# Designing a binder for the exposed edge strand of an archaeal ribosomal protein

The target is the large ribosomal subunit protein eL31 from Archaea. The site is awkward because it asks for several kinds of chemistry at once. Much of it is a strand near the start of the chain, whose backbone can pair with a strand from a binder. Beside that strand lie a stretch of helix and a few loop residues. Acidic, basic, aromatic and greasy side chains sit close together, so a binder has to line up its backbone while matching a surface that changes character every few residues.

All structures and outcomes here were computed, not measured, and experiments could disagree with them.

Target sequence, eL31: MDIEHIYTVPLGGAKAVPRWRRSKRAMEELKAFLSRNMKAPVDKIKIDNGLNEVIWARSNEKPPLQVRVKAVKFEDGGVEAEFAGDR

Starting binder, 74 residues: QRVTVTAGRGRVVVTLRPDRPVTLRLWLEAEDGKRWRVELPIPNNAPPGEPTVVRIRFRDAADRLIVRVRVEVQ

Co-folded model of the target and the binder:
């Protein structure tokens, strides 16, 4: 049984760290959001390369303030997340 | 809170429009008597005017008809 849900994930909490860490912090916030909302441990969450590129595309310092994400939780408890807001 | 459920072969779709964060609970039963329980937090962050849609699929593309769905929203 797979569960699919599209989220709008706030990433603005990344502003709480120095500029050079912001994209890394945004990635951590994304994984934490998905862990809470899909009830999955962070180490079972896989971020698709396209979504990773959206968060890092502008620089280490300018992650987006939010991102639309399609997340699917699989029967084994693993989660895969991909970018949902490209157009 | 209004909740719409559509059930079919290998698929259940739940649509809701929460005005606050809620917990969605589902009890599902297939025609062969197999049962599942789903509990899912709903963060209420869909764009304005957009419903929240949760899709449940049986990955094996099973031809199992879902014959009973119970829905509870906290």
């Amino acid at each position: 049984m797979d569960i699919e849900h599209i989220y709008t994930v706030p990433l603005g909490g990344a502003k709480a760290v120095p500029r050079w860490r912001r994209s890394k912090r945004a990635m951590e916030e994304l994984k934490a959001f998905l862990s809470r909302n899909m009830k999955a441990p962070v180490d079972k969450i896989k971020i698709d390369n396209g979504l990773n590129e959206v968060i890092w595309a502008r620089s280490n310092e300018k992650p987006p303030l939010q991102v639309r994400v399609k997340a699917v939780k699989f029967e084994d408890g693993g989660v895969e997340a991909e970018f949902a807001g490209d157009r | 809170q209004r909740v719409t459920v559509t059930a079919g072969r290998g698929r259940v779709v739940v649509t809701l429009r929460p005005d606050r964060p809620v917990t969605l609970r589902l009890w599902l039963e297939a025609e062969d008597g197999k049962r599942w329980r789903v509990e899912l937090p709903i963060p209420n962050n869909a764009p304005p005017g957009e419903p929240t849609v949760v899709r449940i699929r049986f990955r094996d593309a099973a031809d199992r008809l879902i014959v009973r769905v119970r829905v509870e929203v906290q």

On the target, the strand side of the site runs from D2 to P10, with R68 on another strand. The helix contributes F33, R36, N37 and M38, and the loops add M1, K39 and E75. The starting binder met this surface with two strands and the loop between them. Binder residues R55 and R57 paired through their backbones with target E4 and D2. W36, V38, I56 and F58 gathered around target M1, while the connecting loop reached towards Y7, T8 and R68. Each step below was compared with the incumbent, the best design up to that point.

1. The first swap was E39K, on the binder's fourth strand. E39 formed a salt bridge with target K39, an opposite-charge pairing near the end of the target's helix. The predicted outcome for E39K was no change in affinity, so the starting design remained the incumbent. The new lysine sat near target K39 with the same charge, but its backbone gained a hydrogen bond to that residue. That bond may have offset the lost charge pairing.

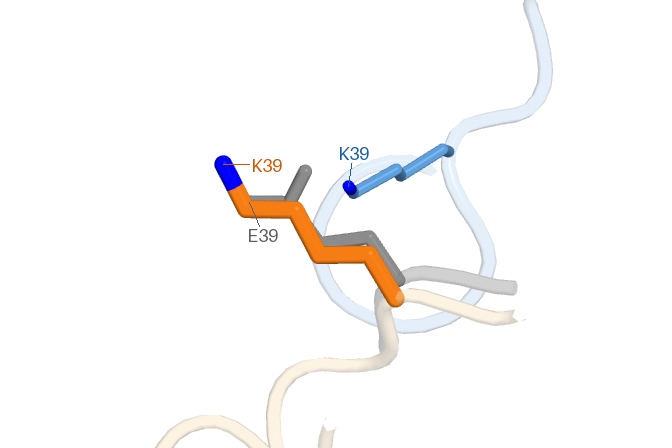
Close-up of E39K with target residue K39, showing the old side chain in gray, the new one in orange and the target in blue. Only one of the repeated predictions is pictured each time, with dashes for its possible hydrogen bonds; the discussion ignores those that don't recur across predictions.

2. Next came P43R, in the loop that follows the fourth strand. P43 nestled against target Y7, F33 and N37, a largely aromatic patch between the target's strand and helix. Engineered into the incumbent, P43R was predicted to loosen binding by a wide margin, and it was dropped. No reliable placement emerged for the variant, so its new contacts cannot be read. A long, charged side chain is probably a poor replacement for a compact, nonpolar ring beside aromatic residues.

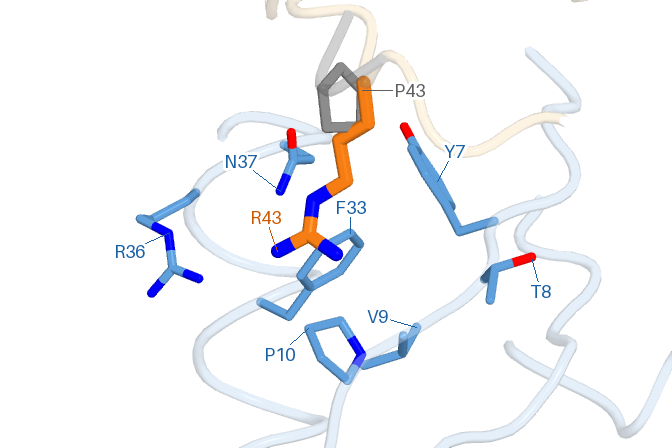
Close-up of P43R, laid onto the earlier design's pose, with target residues Y7, T8, V9, P10, F33, R36 and N37.

3. The third step was V53I, on the binder's fifth strand. V53 only grazed target E4 and H5. V53I on this target was a probable wash by prediction, and the incumbent was kept. Isoleucine made the same light contacts and added a similar one to I6. The two side chains are both greasy and differ little in size, which probably explains the small effect.

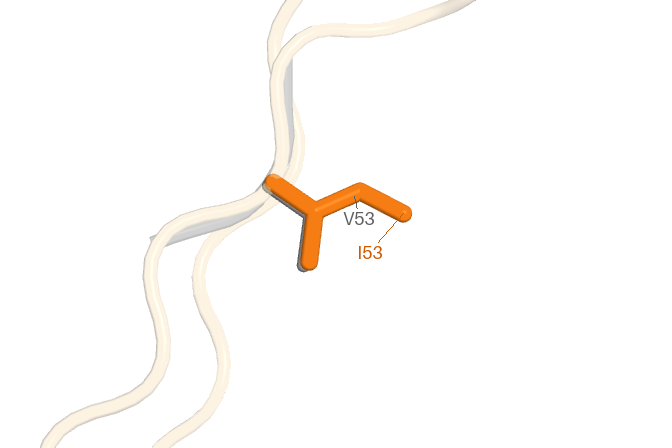
Close-up of V53I, with no target residue near enough to be drawn.

4. The same position was then given a much larger side chain, V53F. As before, the valine it replaced had only a light touch on target E4 and H5. The variant was annotated as affinity-lowering in the prediction, and the incumbent stood. Its pose was too uncertain to show what the phenylalanine would touch. Set beside the isoleucine result, this suggests that the position accepts a little extra bulk but not an aromatic ring.

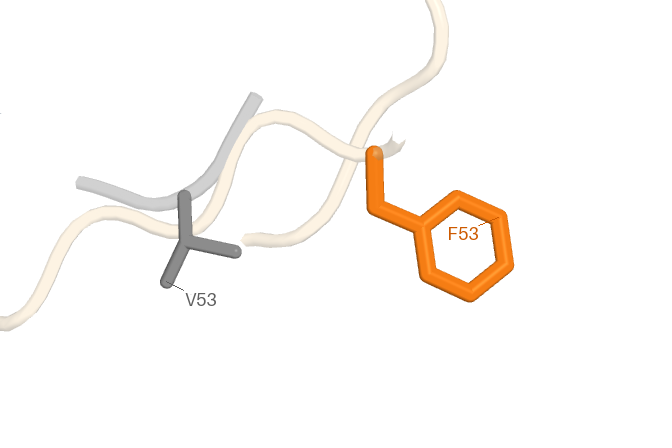
Close-up of V53F, laid onto the earlier design's pose, with no target residue near enough to be drawn.

5. R59K tested a loop residue just past the fifth strand. R59 formed a salt bridge with target D2 and also lay against D2 and F74. With R59K in place, binding was expected to stay level with the incumbent, which was retained. Lysine still rested against D2, but the salt bridge and the F74 contact were gone. Keeping a positive charge near an acidic residue may have been enough here.

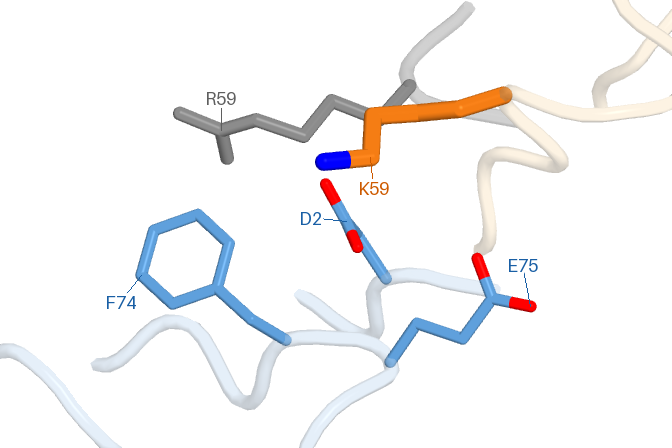
Close-up of R59K with target residues D2, F74 and E75.

6. T52L changed the residue at the start of the fifth strand. T52 sat against target H5, in the middle of the target's edge strand. The predicted outcome was a large loss of affinity, and the swap was not carried forward. The prediction gave no trustworthy pose for leucine at this position. The likeliest reason is size, since leucine is bulkier than threonine and also lacks its hydroxyl.

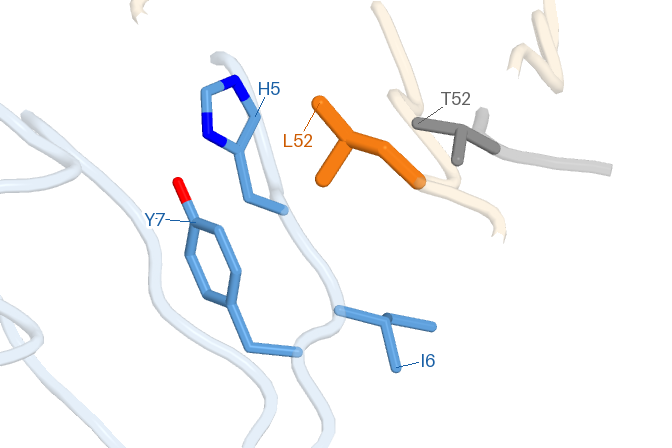
Close-up of T52L with target residues H5, I6 and Y7.

7. P41V replaced a proline near the end of the fourth strand. P41 leaned on target N37 and K39, at the end of the helix. Engineered into the incumbent, P41V was predicted to tighten binding, and it became the new incumbent. The valine's backbone hydrogen-bonded to Y7 and paired with the backbone of N37, while its side chain stayed against N37. Nearby, V38 reached I3, E39 lay along target K39 and L40 met H5, though P43 lost its N37 contact and R55 lost its packing against E4. A plausible reason is that valine's backbone is freer to hydrogen-bond than proline's.

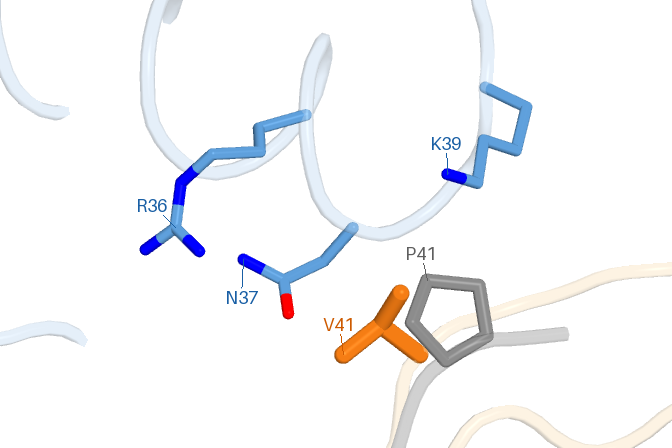
Close-up of P41V with target residues R36, N37 and K39.

8. N45H, made on the P41V design, altered the connecting loop. The N45 side chain hydrogen-bonded to the backbone of target T8. N45H on this target was a probable impairment by prediction, and a large one, so P41V remained the incumbent. No dependable pose was available to show where the histidine went. Its bulkier ring may be unable to replace asparagine's small amide in that hydrogen bond.

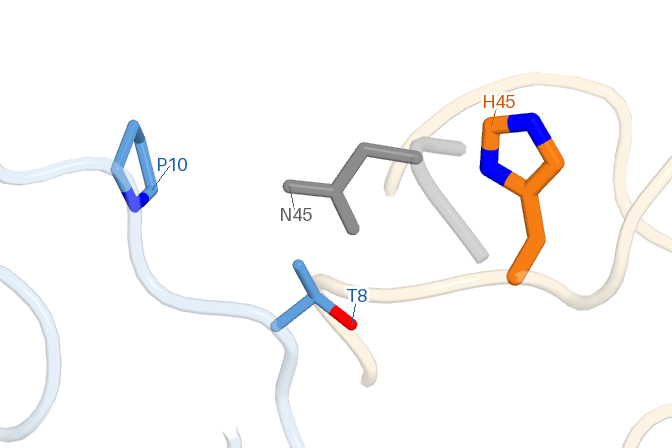
Close-up of N45H, laid onto the earlier design's pose, with target residues T8 and P10.

9. R37Q removed a positive charge from the fourth strand. R37 made only slight contact with target M1. The variant was annotated as affinity-lowering in the prediction, and the incumbent was unchanged. Glutamine had no lasting contact with the target. Losing so slight a touch hardly accounts for the result; the missing charge may matter, but the contacts do not show how.

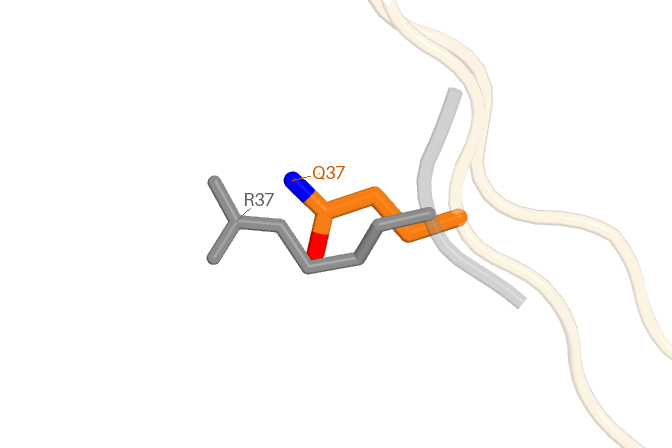
Close-up of R37Q, with no target residue near enough to be drawn.

10. V54A trimmed a side chain in the fifth strand. V54 pressed against target H5. With V54A in place, binding was expected to decrease sharply relative to the incumbent, and the swap was set aside. The variant's pose could not be relied on, so no replacement contact can be described. Alanine is nonpolar like valine but much smaller, so it probably leaves too little surface against H5.

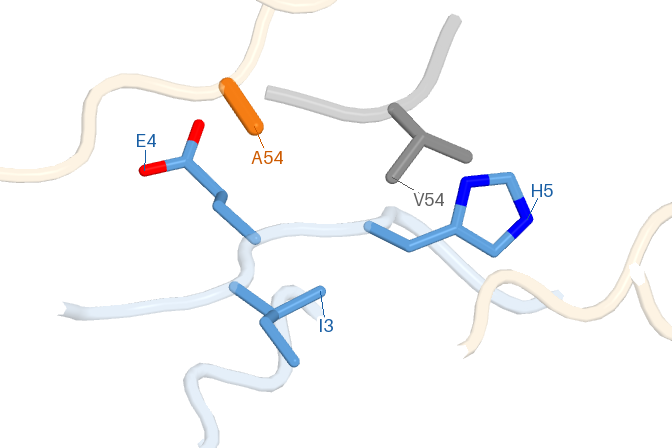
Close-up of V54A, laid onto the earlier design's pose, with target residues I3, E4 and H5.

11. R64T fell in a loop away from the interface, where R64 had no stable contact with the target. The predicted outcome was a gain of affinity, and P41V/R64T became the incumbent. Threonine did not touch the target either. The contacts therefore offer no explanation for the gain, which is a reminder that a residue can affect a prediction without being part of the interface.

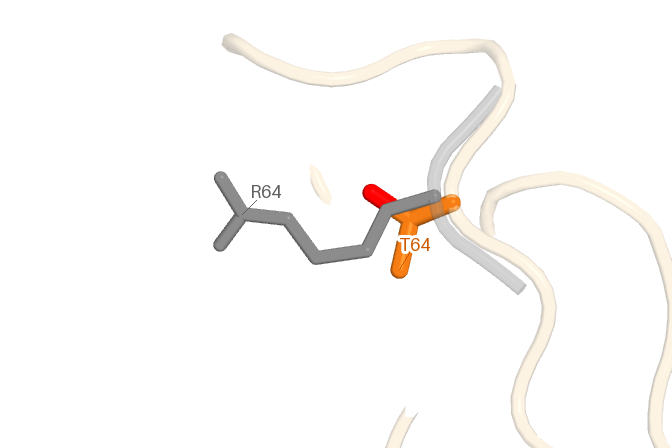
Close-up of R64T, with no target residue near enough to be drawn.

12. P43A returned to the loop proline, this time with a smaller replacement. In the incumbent, P43 lay against target Y7 and F33. Engineered into that design, P43A was predicted to loosen binding by a wide margin, so the incumbent stayed in place. Alanine kept the contact with Y7 but lost F33. Further along, E50 lost its salt bridge with target R68 and T52 came away from H5. Alanine is probably too small to fill the space that proline occupied between the two aromatic residues.

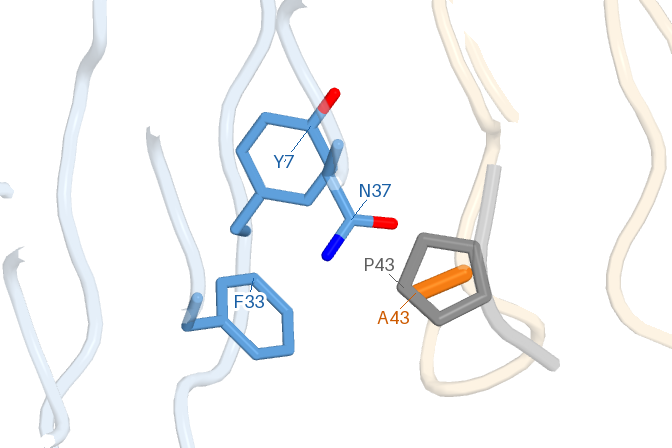
Close-up of P43A with target residues Y7, F33 and N37.

13. N45H was tried again, now with R64T also present. N45 still hydrogen-bonded to the backbone of target T8 and also lay against that residue. The swap was once more a probable impairment by prediction, though the drop was not as large as before, and the incumbent held. The histidine found no stable partner on the target. P43 regained N37, but I42 and T52 both lost H5, and E50 lost R68. Losing the asparagine's hydrogen bond is the simplest explanation, and it fits both attempts.

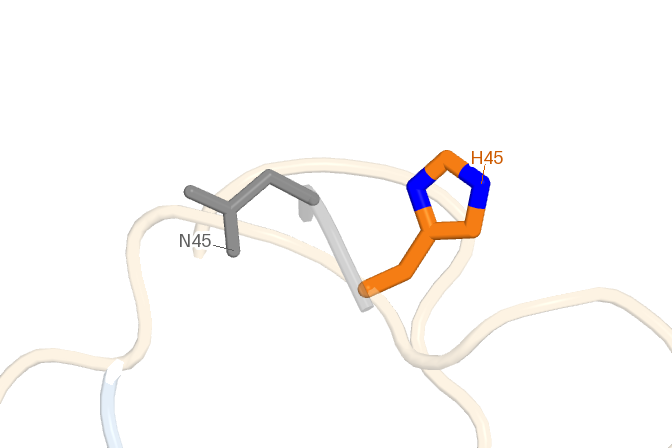
Close-up of N45H, with the old binder laid onto the new pose and no target residue near enough to be drawn.

14. L40P put a proline into the middle of the fourth strand. L40 was in contact with target H5. The variant was annotated as strongly affinity-lowering in the prediction, and nothing was carried forward. The predicted pose was too doubtful to reveal any new contacts. Proline generally fits poorly inside a strand, and it also lacks leucine's longer greasy side chain, so either change could have contributed.

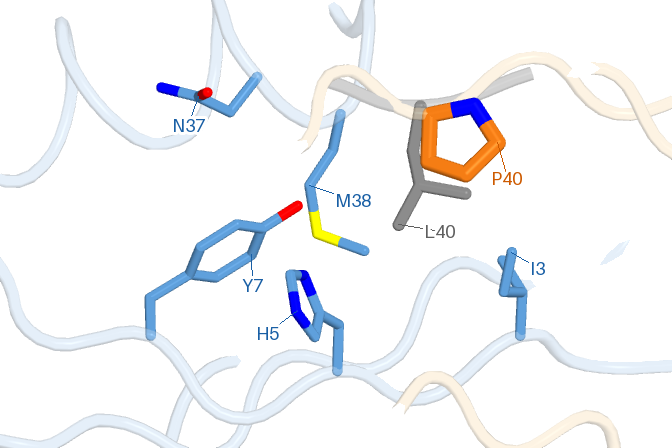
Close-up of L40P with target residues I3, H5, Y7, N37 and M38.

15. N45D exchanged the loop asparagine for an acid of almost the same size. N45 held the backbone of target T8 through a hydrogen bond and rested against the same residue. With N45D in place, binding was expected to fall far below the incumbent, which therefore remained. Aspartate kept the hydrogen bond and touched both Y7 and T8. However, P43 lost F33, E50 lost its salt bridge with R68, and T52 lost H5. Since the local contacts survived, the added negative charge is the likelier problem, although the contacts do not prove it.

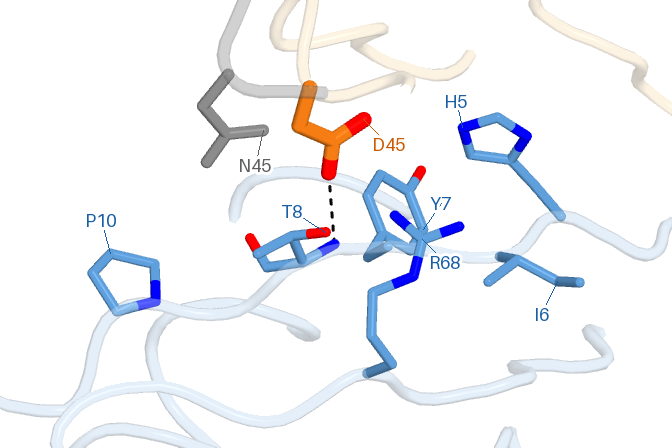
Close-up of N45D with target residues H5, I6, Y7, T8, P10 and R68.

16. P47A changed another proline in the connecting loop. P47 had only a marginal contact with target T8 and R68. The predicted outcome was a loss of affinity, and the incumbent stayed as it was. Alanine had no lasting contact with the target, and both the E50 salt bridge with R68 and the T52 contact with H5 disappeared. Alanine is smaller and more flexible than proline, so the loop may have been held less firmly.

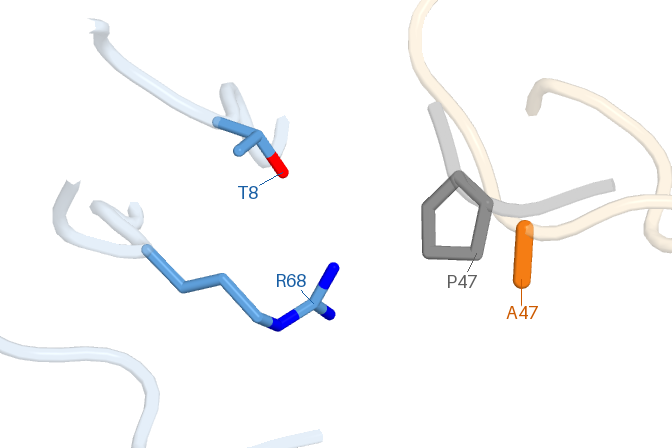
Close-up of P47A with target residues T8 and R68.

17. L40M tested a gentler change in the fourth strand. L40 lay against target H5, as it had before the proline swap. Engineered into the incumbent, L40M was predicted to preserve binding, so the design was not updated. Methionine also lay against H5. The two side chains are similar in size and both nonpolar, which probably explains the even result.

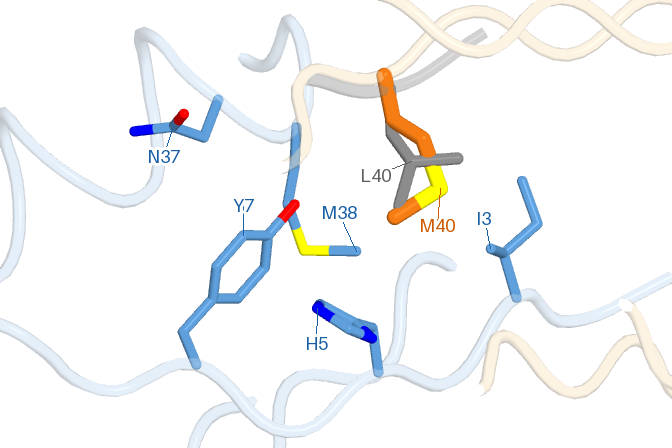
Close-up of L40M with target residues I3, H5, Y7, N37 and M38.

18. T52S trimmed the residue at the start of the fifth strand. T52 was in contact with target H5. T52S on this target was a probable improvement by prediction, and P41V/R64T/T52S became the incumbent. Serine met H5 only lightly, so the gain did not come from a larger contact. Together with the earlier leucine result, it suggests that this spot favors a small side chain.

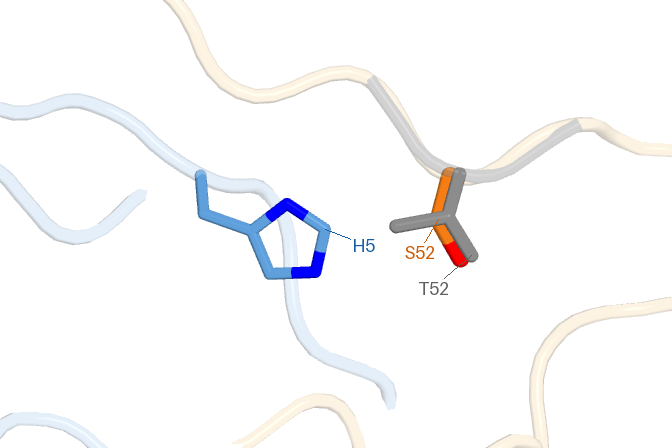
Close-up of T52S with target residue H5.

19. E39P placed a proline in the fourth strand, where E39 lay along target K39. The variant was annotated as strongly affinity-lowering in the prediction, and the incumbent was kept. No confident placement was found for it. Lysine had been tolerated at this position in the starting design, so loss of the acid alone is an unlikely cause. Proline's poor fit within a strand is a better guess.

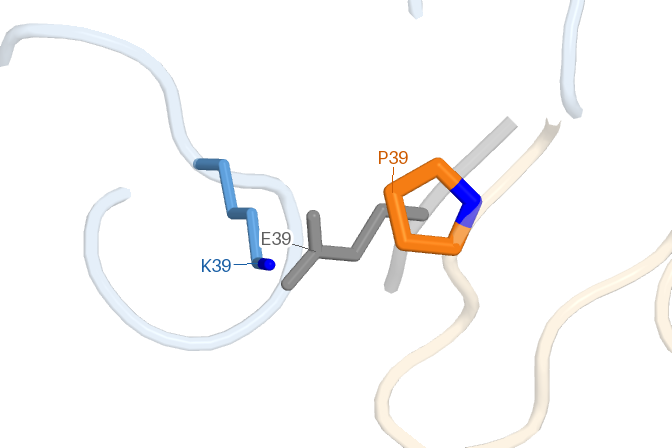
Close-up of E39P with target residue K39.

The overall best design was P41V/R64T/T52S, predicted to bind far better than the starting binder.

Final binder: QRVTVTAGRGRVVVTLRPDRPVTLRLWLEAEDGKRWRVELVIPNNAPPGEPSVVRIRFRDAADTLIVRVRVEVQ

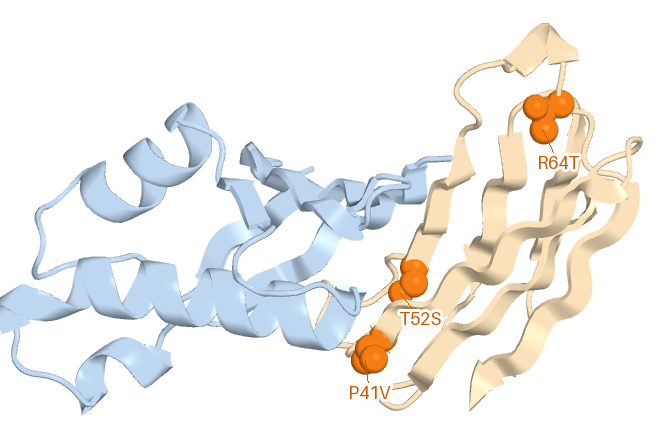
The whole final complex, with the target in pale blue, the binder in pale orange and the side chains that differ from the start shown as orange spheres.

What does this target want from a binder? The predictions favor strand pairing first. In the final model, binder R55 and R57 pair through their backbones with target E4 and D2, V53 hydrogen-bonds through its backbone to H5, and V41 does the same with Y7 and N37. Position 41 did better with valine than with proline, and prolines at 39 and 40 were predicted to be very costly. The fourth strand is best kept free of new prolines.

Around H5, the predictions favor side chains of the right size. Position 40 accepts leucine or methionine. Position 54 needs more bulk than alanine provides. Position 52 favors serine over threonine and rejects leucine, while position 53 tolerates valine or isoleucine but not phenylalanine. W36, V38, I56 and F58 form a greasy cluster around target M1, but none of them was varied, so their importance is assumed rather than tested.

The connecting loop looks the least forgiving. Position 43 favors proline, a compact nonpolar ring beside Y7; both a smaller and a long charged replacement fared badly. Position 45 favors asparagine, with its neutral amide near the backbone of T8, over histidine or aspartate. Proline at 47 was preferred to alanine. E50 forms a salt bridge with target R68 that is worth keeping, though it was never tested alone.

Charge needs a more cautious reading. Lysine was an acceptable substitute for E39 and for R59, so neither original salt bridge appears essential. Losing the positive charge at 37 was predicted to hurt, while losing the one at 64 was predicted to help, and the contacts explain neither result. For this site, the predictions favor an unbroken backbone pairing, snug nonpolar side chains and a well-fitted loop over simply adding bulk or charge.